User: How does a nanobody grip a surface where long, flexible, positively charged side chains lie among exposed aromatic and aliphatic ones? The target is a phage head closure protein from Listeria.

Target sequence: MNWNDEVTLVSEKLVTDEIGNQIPQSTEIKILCEKKNVTRQEFYEASTSGFKPSLVLNIHGYEYGNQTKLIFENKRYVIIRTYSIDSERLELTCERDLGER

Starting nanobody: QVQLQESGGGLVQAGGSLRLSCAASGSSGIVGYFDWDRQAPGKQRELVATINIGGSAKYADSVKGRFTISRDNAKNTVYLQMNSLKPEDTAVYYCNAWVDGEDDEMDEYWGQGTQVTVSS

The two are predicted to dock like this:
């Protein structure tokens, strides 16, 4: 297990300001992770479902708060799948975020 | 072993057009898919467009209707036609390619980037 990388988990919420407008608010948490290779099977299976996995990370499961987005190596991703490897490790499968949503 | 070489960047007036190209050399097969990213100074790198092996494309909302990604599989080359350019499109544009690697894994490659500058 090689926890040499850092990832920023991102939560985005709409919050209501003082005059009733909905504004986006994001919170960020930096954690350690291990980058895994994208397998050929995952790559091509996901493409038939319209997803394009380009990042797989292992994190400590207790650090995950059901975030839907992350930043890794200065690139934004959407988390498309989570999988509990065991009691301590959670695998995140991610595709690039096309931005603005 | 795959190398990506971007070309076609430059200076253009707002409302103008540019066509970027990125040729993948050293691949033993057809590239699985290509992406175009961009990064402006002080900003995060962002995905602009992606195209799969069959030619199906997706775009960032900020460029939909103005940019078109296409590919020529015989040449392992991806293109980005950029129309109606705005000063906000000013960035270094990077080509990315995903190819079959060893041990049932996909390999990712990046080009060195080409500067696009849109003057107002």

Model: Such a site offers both charge pairing and nonpolar packing, but burying a polar group costs it its water. The structures here are models, and every effect on binding is a computed estimate that no experiment has checked. Numbering runs sequentially along each chain, without an antibody scheme. Substitutions are always in the binder, and each step is compared with the parent sequence, the best design up to that point.

User: Take D35K/D104E first. D35 in CDR1 forms a salt bridge with target K52, while D104 in CDR3 holds target R40 by a salt bridge and a backbone hydrogen bond.

Model: This variant underperforms badly in silico, and no reliable complex emerges. Lysine facing target K52 could turn attraction into repulsion, though the longer acid at 104 may also contribute.

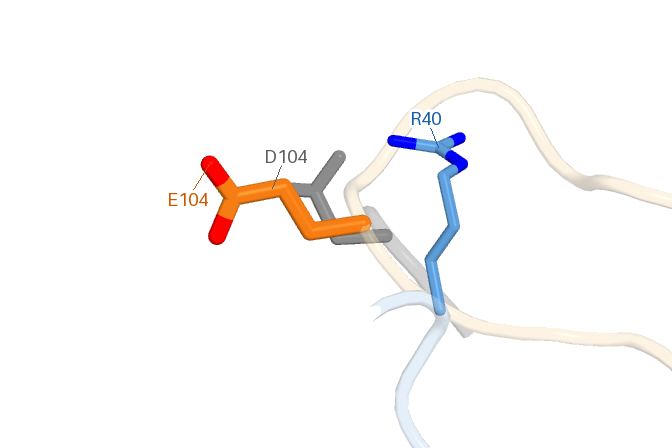
D104E beside target R40, with the old side chain gray, the new one orange and target residues blue. In every panel, a dashed line is a polar contact in that particular model; the text counts only contacts that most of the models share.

User: What about D35L/D100N? D100 in CDR3 packs against target R40, pairs with its charge and hydrogen-bonds to target Y44.

Model: In silico, it is level with the parent sequence. L35 has no consistent partner, and N100 keeps only the packing on R40. Neither salt bridge appears essential.

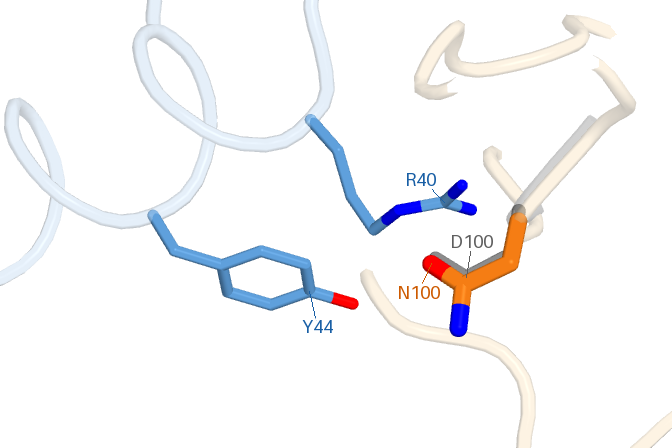
D100N with target R40 and Y44.

User: In W98Y/G101W, both in CDR3, the tryptophan rests on target V38, F43 and S54, and the glycine backbone hydrogen-bonds to target R40.

Model: The pair underperforms in silico. Y98 keeps those partners and adds a hydrogen bond to the V38 backbone, but W101 finds no stable contact. Binder D35 and D104 lose their salt bridges, while E108 gains one with target K75. A smaller ring at 98 or a disturbed loop could be responsible.

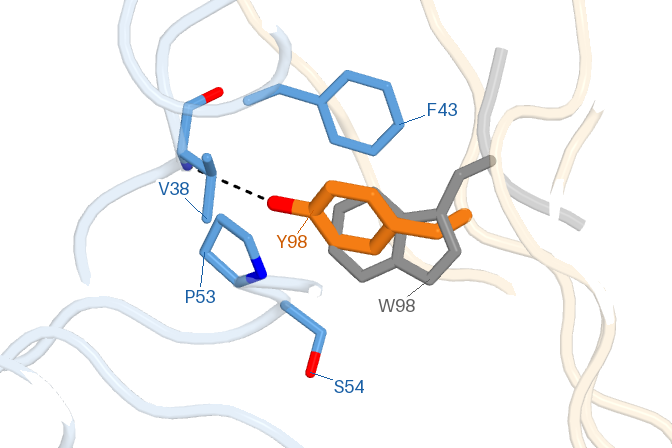
W98Y among target V38, F43, P53 and S54.

User: And E105Y/M106D, further along CDR3? E105 packs on and hydrogen-bonds to target N37. M106 lies against target R40, F43 and Y44, its backbone bonded to that of target V38.

Model: It underperforms by a wide margin in silico, with no dependable binding pose. Pressing a carboxylate against the aromatic patch that methionine covered is a plausible cause, although the substitutions are not separated.

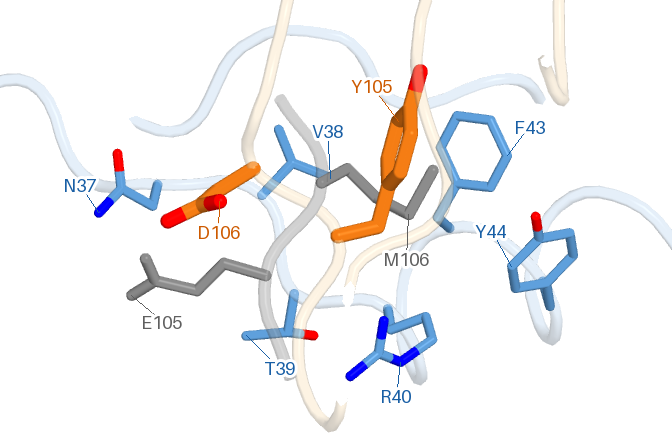
E105Y/M106D laid onto the earlier design's pose, near target N37, V38, R40, F43 and Y44.

User: Y33L/D100E changes the CDR1 tyrosine packed on target F43 and K52, along with the aspartate at target R40 and Y44.

Model: Performance in silico is essentially unchanged. L33 touches the same partners, and E100 packs on R40 and Y44, keeping the hydrogen bond but not the salt bridge. At target K52, a hydrogen bond from the binder's S56 backbone appears as the D35 salt bridge goes, so gains and losses may cancel.

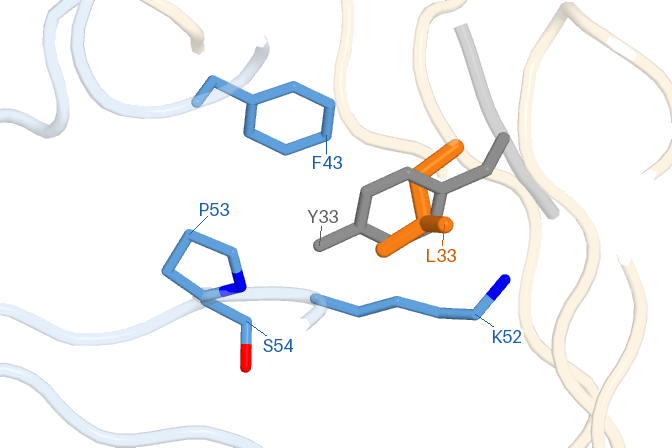
Y33L with target F43, K52, P53 and S54.

User: How does D100W/E105D fare? The original acids engage target R40 and Y44, and target N37, respectively.

Model: It underperforms severely in silico, leaving no trustworthy pose to inspect. The bulky indole might crowd R40 and Y44, or the shorter acid might fall short of N37.

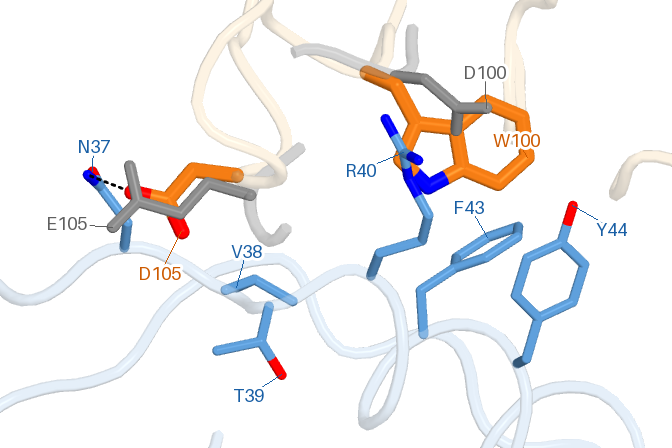
D100W/E105D near target N37, R40, F43 and Y44.

User: Next is N52D/E105Y. N52 in CDR2 has no regular target contact, and E105 hydrogen-bonds to target N37.

Model: This one outperforms in silico and becomes the parent sequence. Y105 packs on target N37 and T39, while D52 just brushes target K52. Broader packing and a favorable nearby charge may outweigh the loss of the binder's D35 and D104 salt bridges and G101 hydrogen bond. Since Y105 is tolerated here, M106D looks the likelier cause of the earlier collapse.

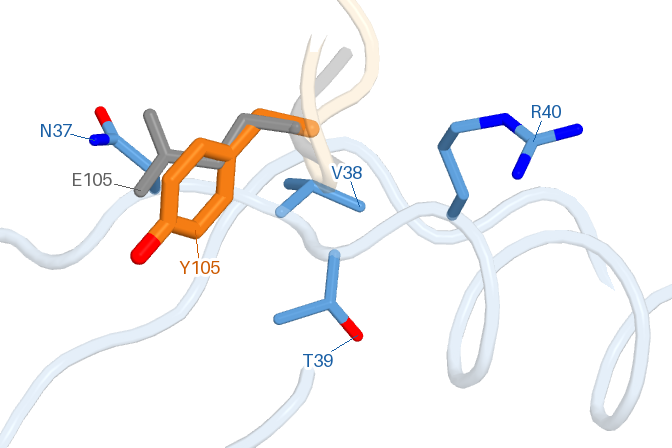
E105Y with target N37, V38, T39 and R40.

User: What of I51V/Y59F in CDR2? I51 only grazes target K52, as Y59 does target L98.

Model: The in silico result is a tie. Both replacements stay at the fringe, which may explain the indifference, although binder Q44 picks up packing on target R76.

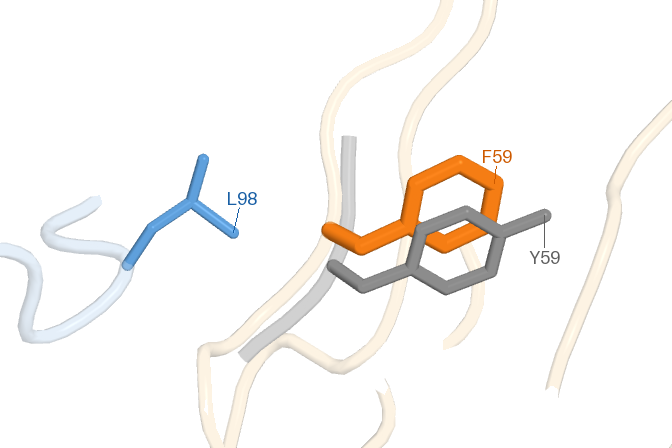
Y59F beside target L98.

User: D52T/Y105R replaces the aspartate near target K52 and the tyrosine lying on target N37 and T39.

Model: Against the parent sequence, it underperforms in silico. T52 stays marginal, and R105 reaches N37 but not T39. Removing an acid and adding a base probably suits this positive surface poorly, and the lost ring packing may matter too.

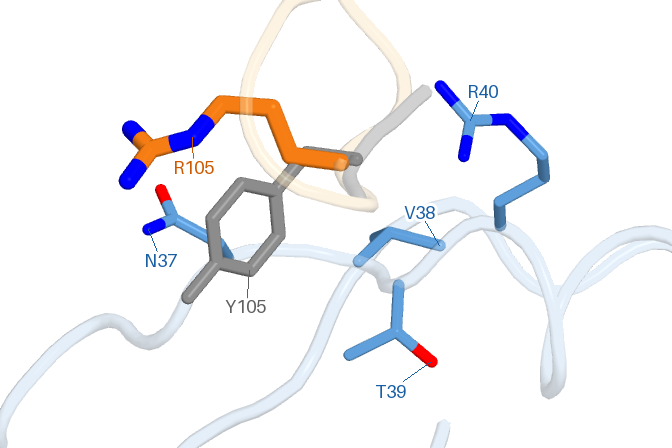
Y105R with target N37, V38, T39 and R40.

User: D52H/Y105F alters the same two residues, by target K52 and target N37 and T39.

Model: It also underperforms in silico. F105 retains both partners, and H52 lightly touches target S47 and K52. The contacts offer little explanation; the missing charge or the missing hydroxyl could be the cost.

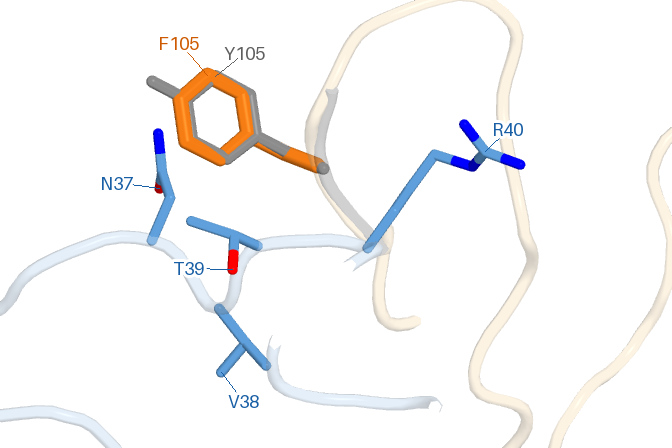
Y105F with target N37, V38, T39 and R40.

User: And S56A/Y59G? These CDR2 residues skim target K52 and L98, respectively.

Model: It matches the parent sequence in silico. The contacts remain faint, and removing a whole ring at 59 suggests that this side chain contributes little to the interface.

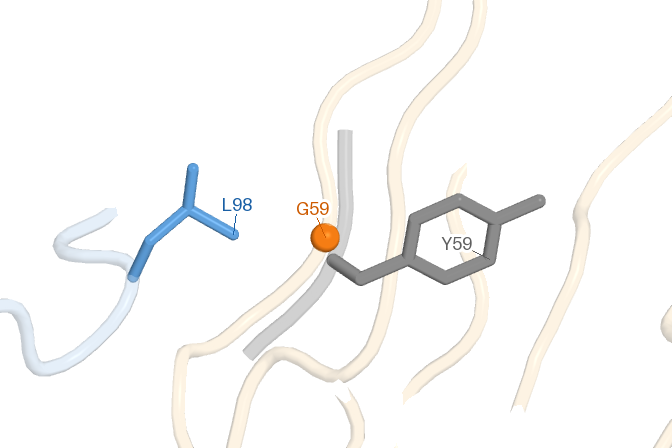
Y59G beside target L98.

User: With D104N/Y105G, the aspartate starts out bonded backbone to backbone with target R40, and the tyrosine covers target N37 and T39.

Model: The variant underperforms in silico. N104 preserves the backbone bond, but G105 hardly touches target V38, T39 and R40. Binder D100 stops packing on R40, though G101 regains its hydrogen bond there. Losing the ring's surface is a likely cause, perhaps along with a looser loop.

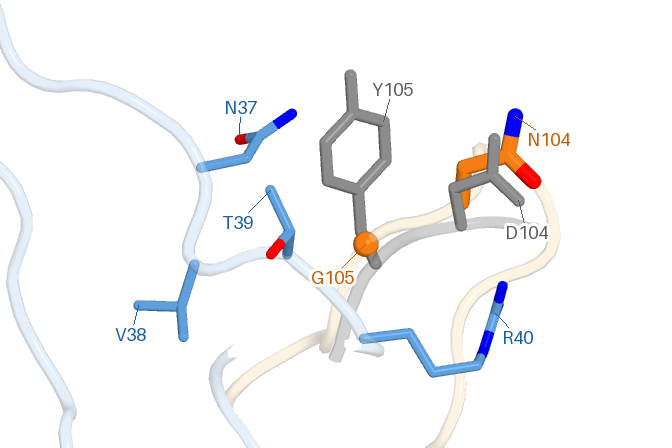
D104N/Y105G with target N37, V38, T39 and R40.

User: Consider G29S/Y33F in CDR1. G29 has no lasting target contact, while Y33 packs on target F43 and K52.

Model: It neither outperforms nor underperforms in silico. S29 stays unengaged and F33 keeps both partners, so the tyrosine hydroxyl seems dispensable.

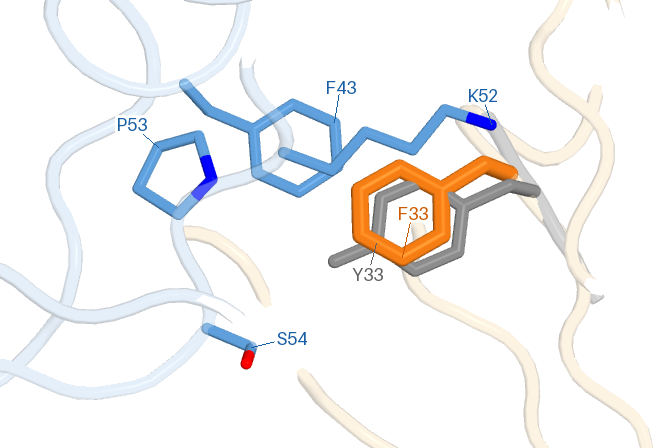
Y33F with target F43, K52, P53 and S54.

User: G32S/G101L replaces two glycines, one in CDR1 just touching target F43 and the other just touching target R40.

Model: The combination outperforms in silico and is carried forward. S32 packs on F43, L101 has no persistent partner, and binder Q44 packs on target R76. Serine may fill a small gap beside the ring, though leucine could help indirectly by shaping CDR3.

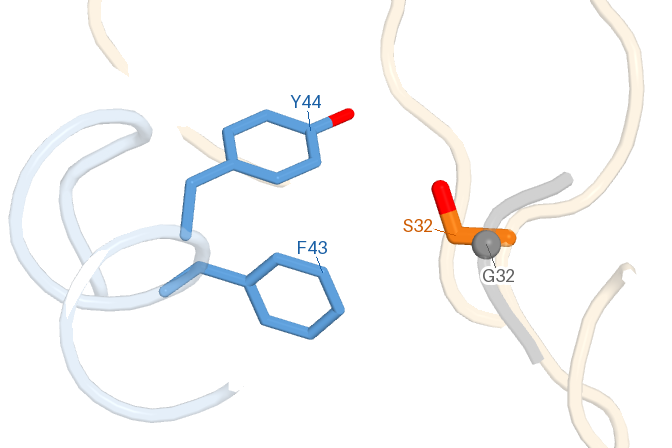
G32S beside target F43 and Y44.

User: What happens with E102K/M106F? E102 in CDR3 is on the edge of target R40. M106 packs on target R40 and F43 and shares a backbone bond with target V38.

Model: In silico, it underperforms heavily. F106 keeps the backbone bond and packs on target F43 and Y44 but leaves R40, and binder Q44 loses target R76. A rigid ring may fit less well than flexible methionine, while K102, still marginal, puts a like charge near R40.

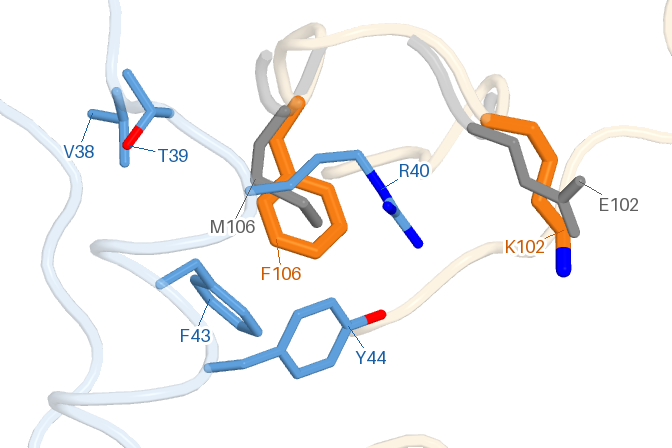
E102K/M106F near target V38, R40, F43 and Y44.

User: Then Y33I/Y59Q, where Y33 sits on target F43 and K52, and Y59 grazes target L98?

Model: That pair underperforms in silico. Both replacements keep the same partners, but binder T50 loses a hydrogen bond to target K52. Since 59 has tolerated phenylalanine and glycine, the branched shape of I33 is the more plausible cause.

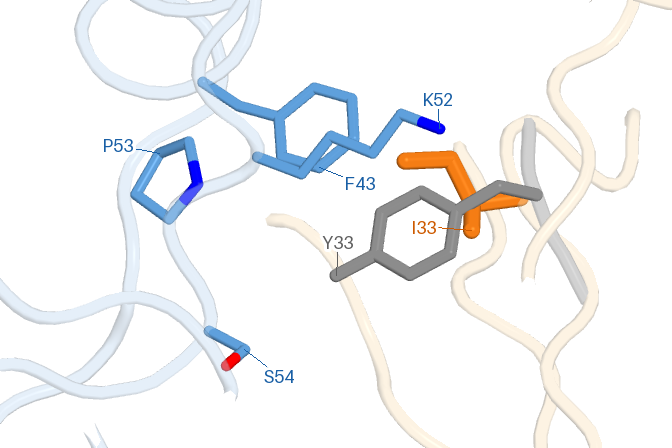
Y33I with target F43, K52, P53 and S54.

User: In D100V/Y105I, D100 packs on target R40 and Y44, with a salt bridge to the first and a hydrogen bond to the second. Y105 rests on target N37 and T39.

Model: This step underperforms sharply in silico. V100 keeps only packing on R40, and I105 only N37. Binder M106 also slips off R40, and binder R45 loses its backbone bond to target N74. With asparagine and glutamate tolerated earlier, position 100 may need polarity more than charge.

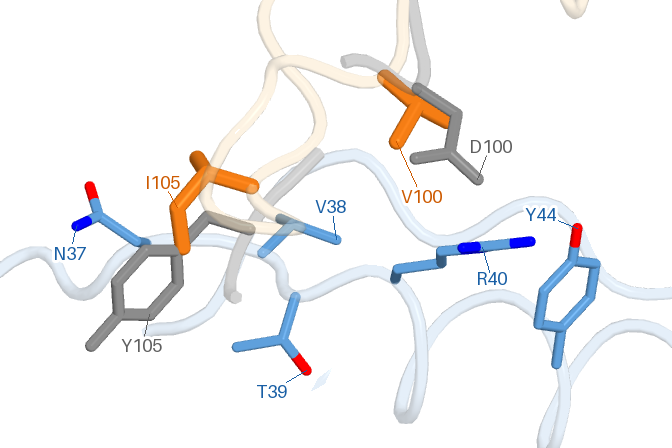
D100V/Y105I with target N37, T39, R40 and Y44.

User: What about Y33L/Y105I, replacing the tyrosines on target F43 and K52 and on target N37 and T39?

Model: It underperforms in silico. L33 keeps its partners, while I105 again misses T39. Binder S32 gains a hydrogen bond to target Y44, and binder T50 loses its bond to K52. Leucine at 33 was tolerated before, which points toward I105, and the milder drop suggests that V100 added to the previous one.

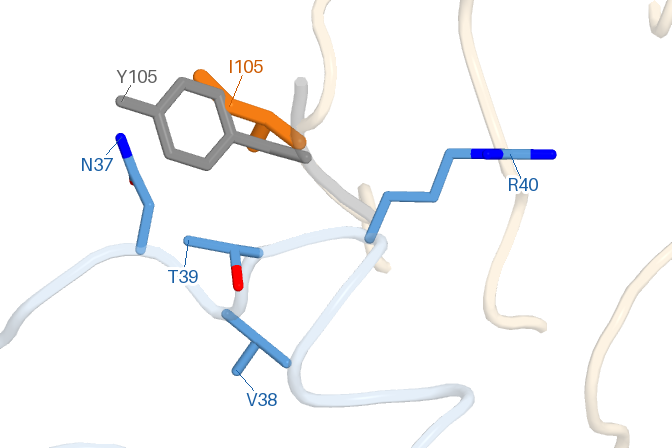
Y105I with target N37, V38, T39 and R40.

User: Y33R/L101G changes the tyrosine on target F43 and K52 and returns 101, which has no regular contact, to glycine.

Model: It outperforms in silico and becomes the parent sequence. R33 still packs on F43 and K52 and adds hydrogen bonds to the backbone of target K52 and P53, while G101 merely brushes target R40. Binder S32 packs on and hydrogen-bonds to target Y44. These gains may outweigh the loss of the D100 salt bridge and the T50 and R45 hydrogen bonds on the binder. Arginine plausibly fits because its stem packs while its tip reaches backbone carbonyls, though the reversion may contribute.

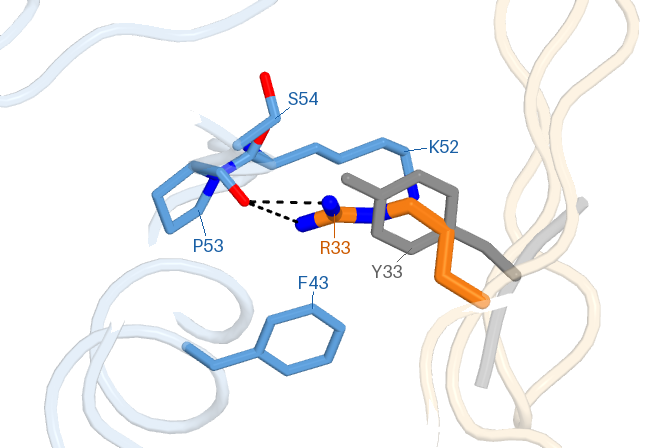
Y33R with target F43, K52, P53 and S54.

User: Which design is best overall?

Model: That last one, carrying G32S/Y33R/N52D/E105Y. It far outperforms the starting nanobody in silico, with a confidently predicted interface.

Final sequence: QVQLQESGGGLVQAGGSLRLSCAASGSSGIVSRFDWDRQAPGKQRELVATIDIGGSAKYADSVKGRFTISRDNAKNTVYLQMNSLKPEDTAVYYCNAWVDGEDDYMDEYWGQGTQVTVSS

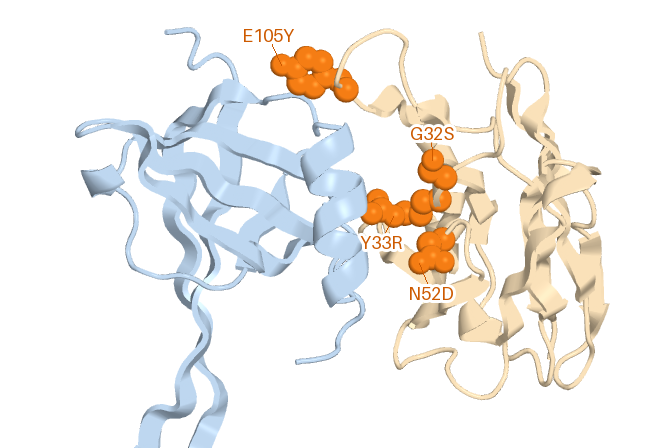
The final complex, with the target pale blue, the binder pale orange and side chains that differ from the start as orange spheres.

User: So what does this target want from a binder?

Model: The predictions favor nonpolar cover around target F43, from binder W98 and a flexible M106, with a small polar S32 beside target Y44. They favor arginine at binder 33 for packing and backbone hydrogen bonds, and tyrosine at 105 across target N37 and T39. Binder 100 seems to need a modest polar side chain, and in the final model binder D52 and D104 pair with target K52 and R40. Backbone bonds from binder 104 and 106 to target R40 and V38 anchor CDR3.

The framework also contributes, though it goes unvaried: binder D37 and L47 meet target R96, and R45 and W110 meet target K75. Binder 29, 51, 56 and 59 appear permissive.

Because the substitutions come in pairs, the cautions are inferences. The predictions argue against lysine at binder 35 or 102, isoleucine at 33, valine or tryptophan at 100, aspartate or phenylalanine at 106, and giving up D52 or Y105.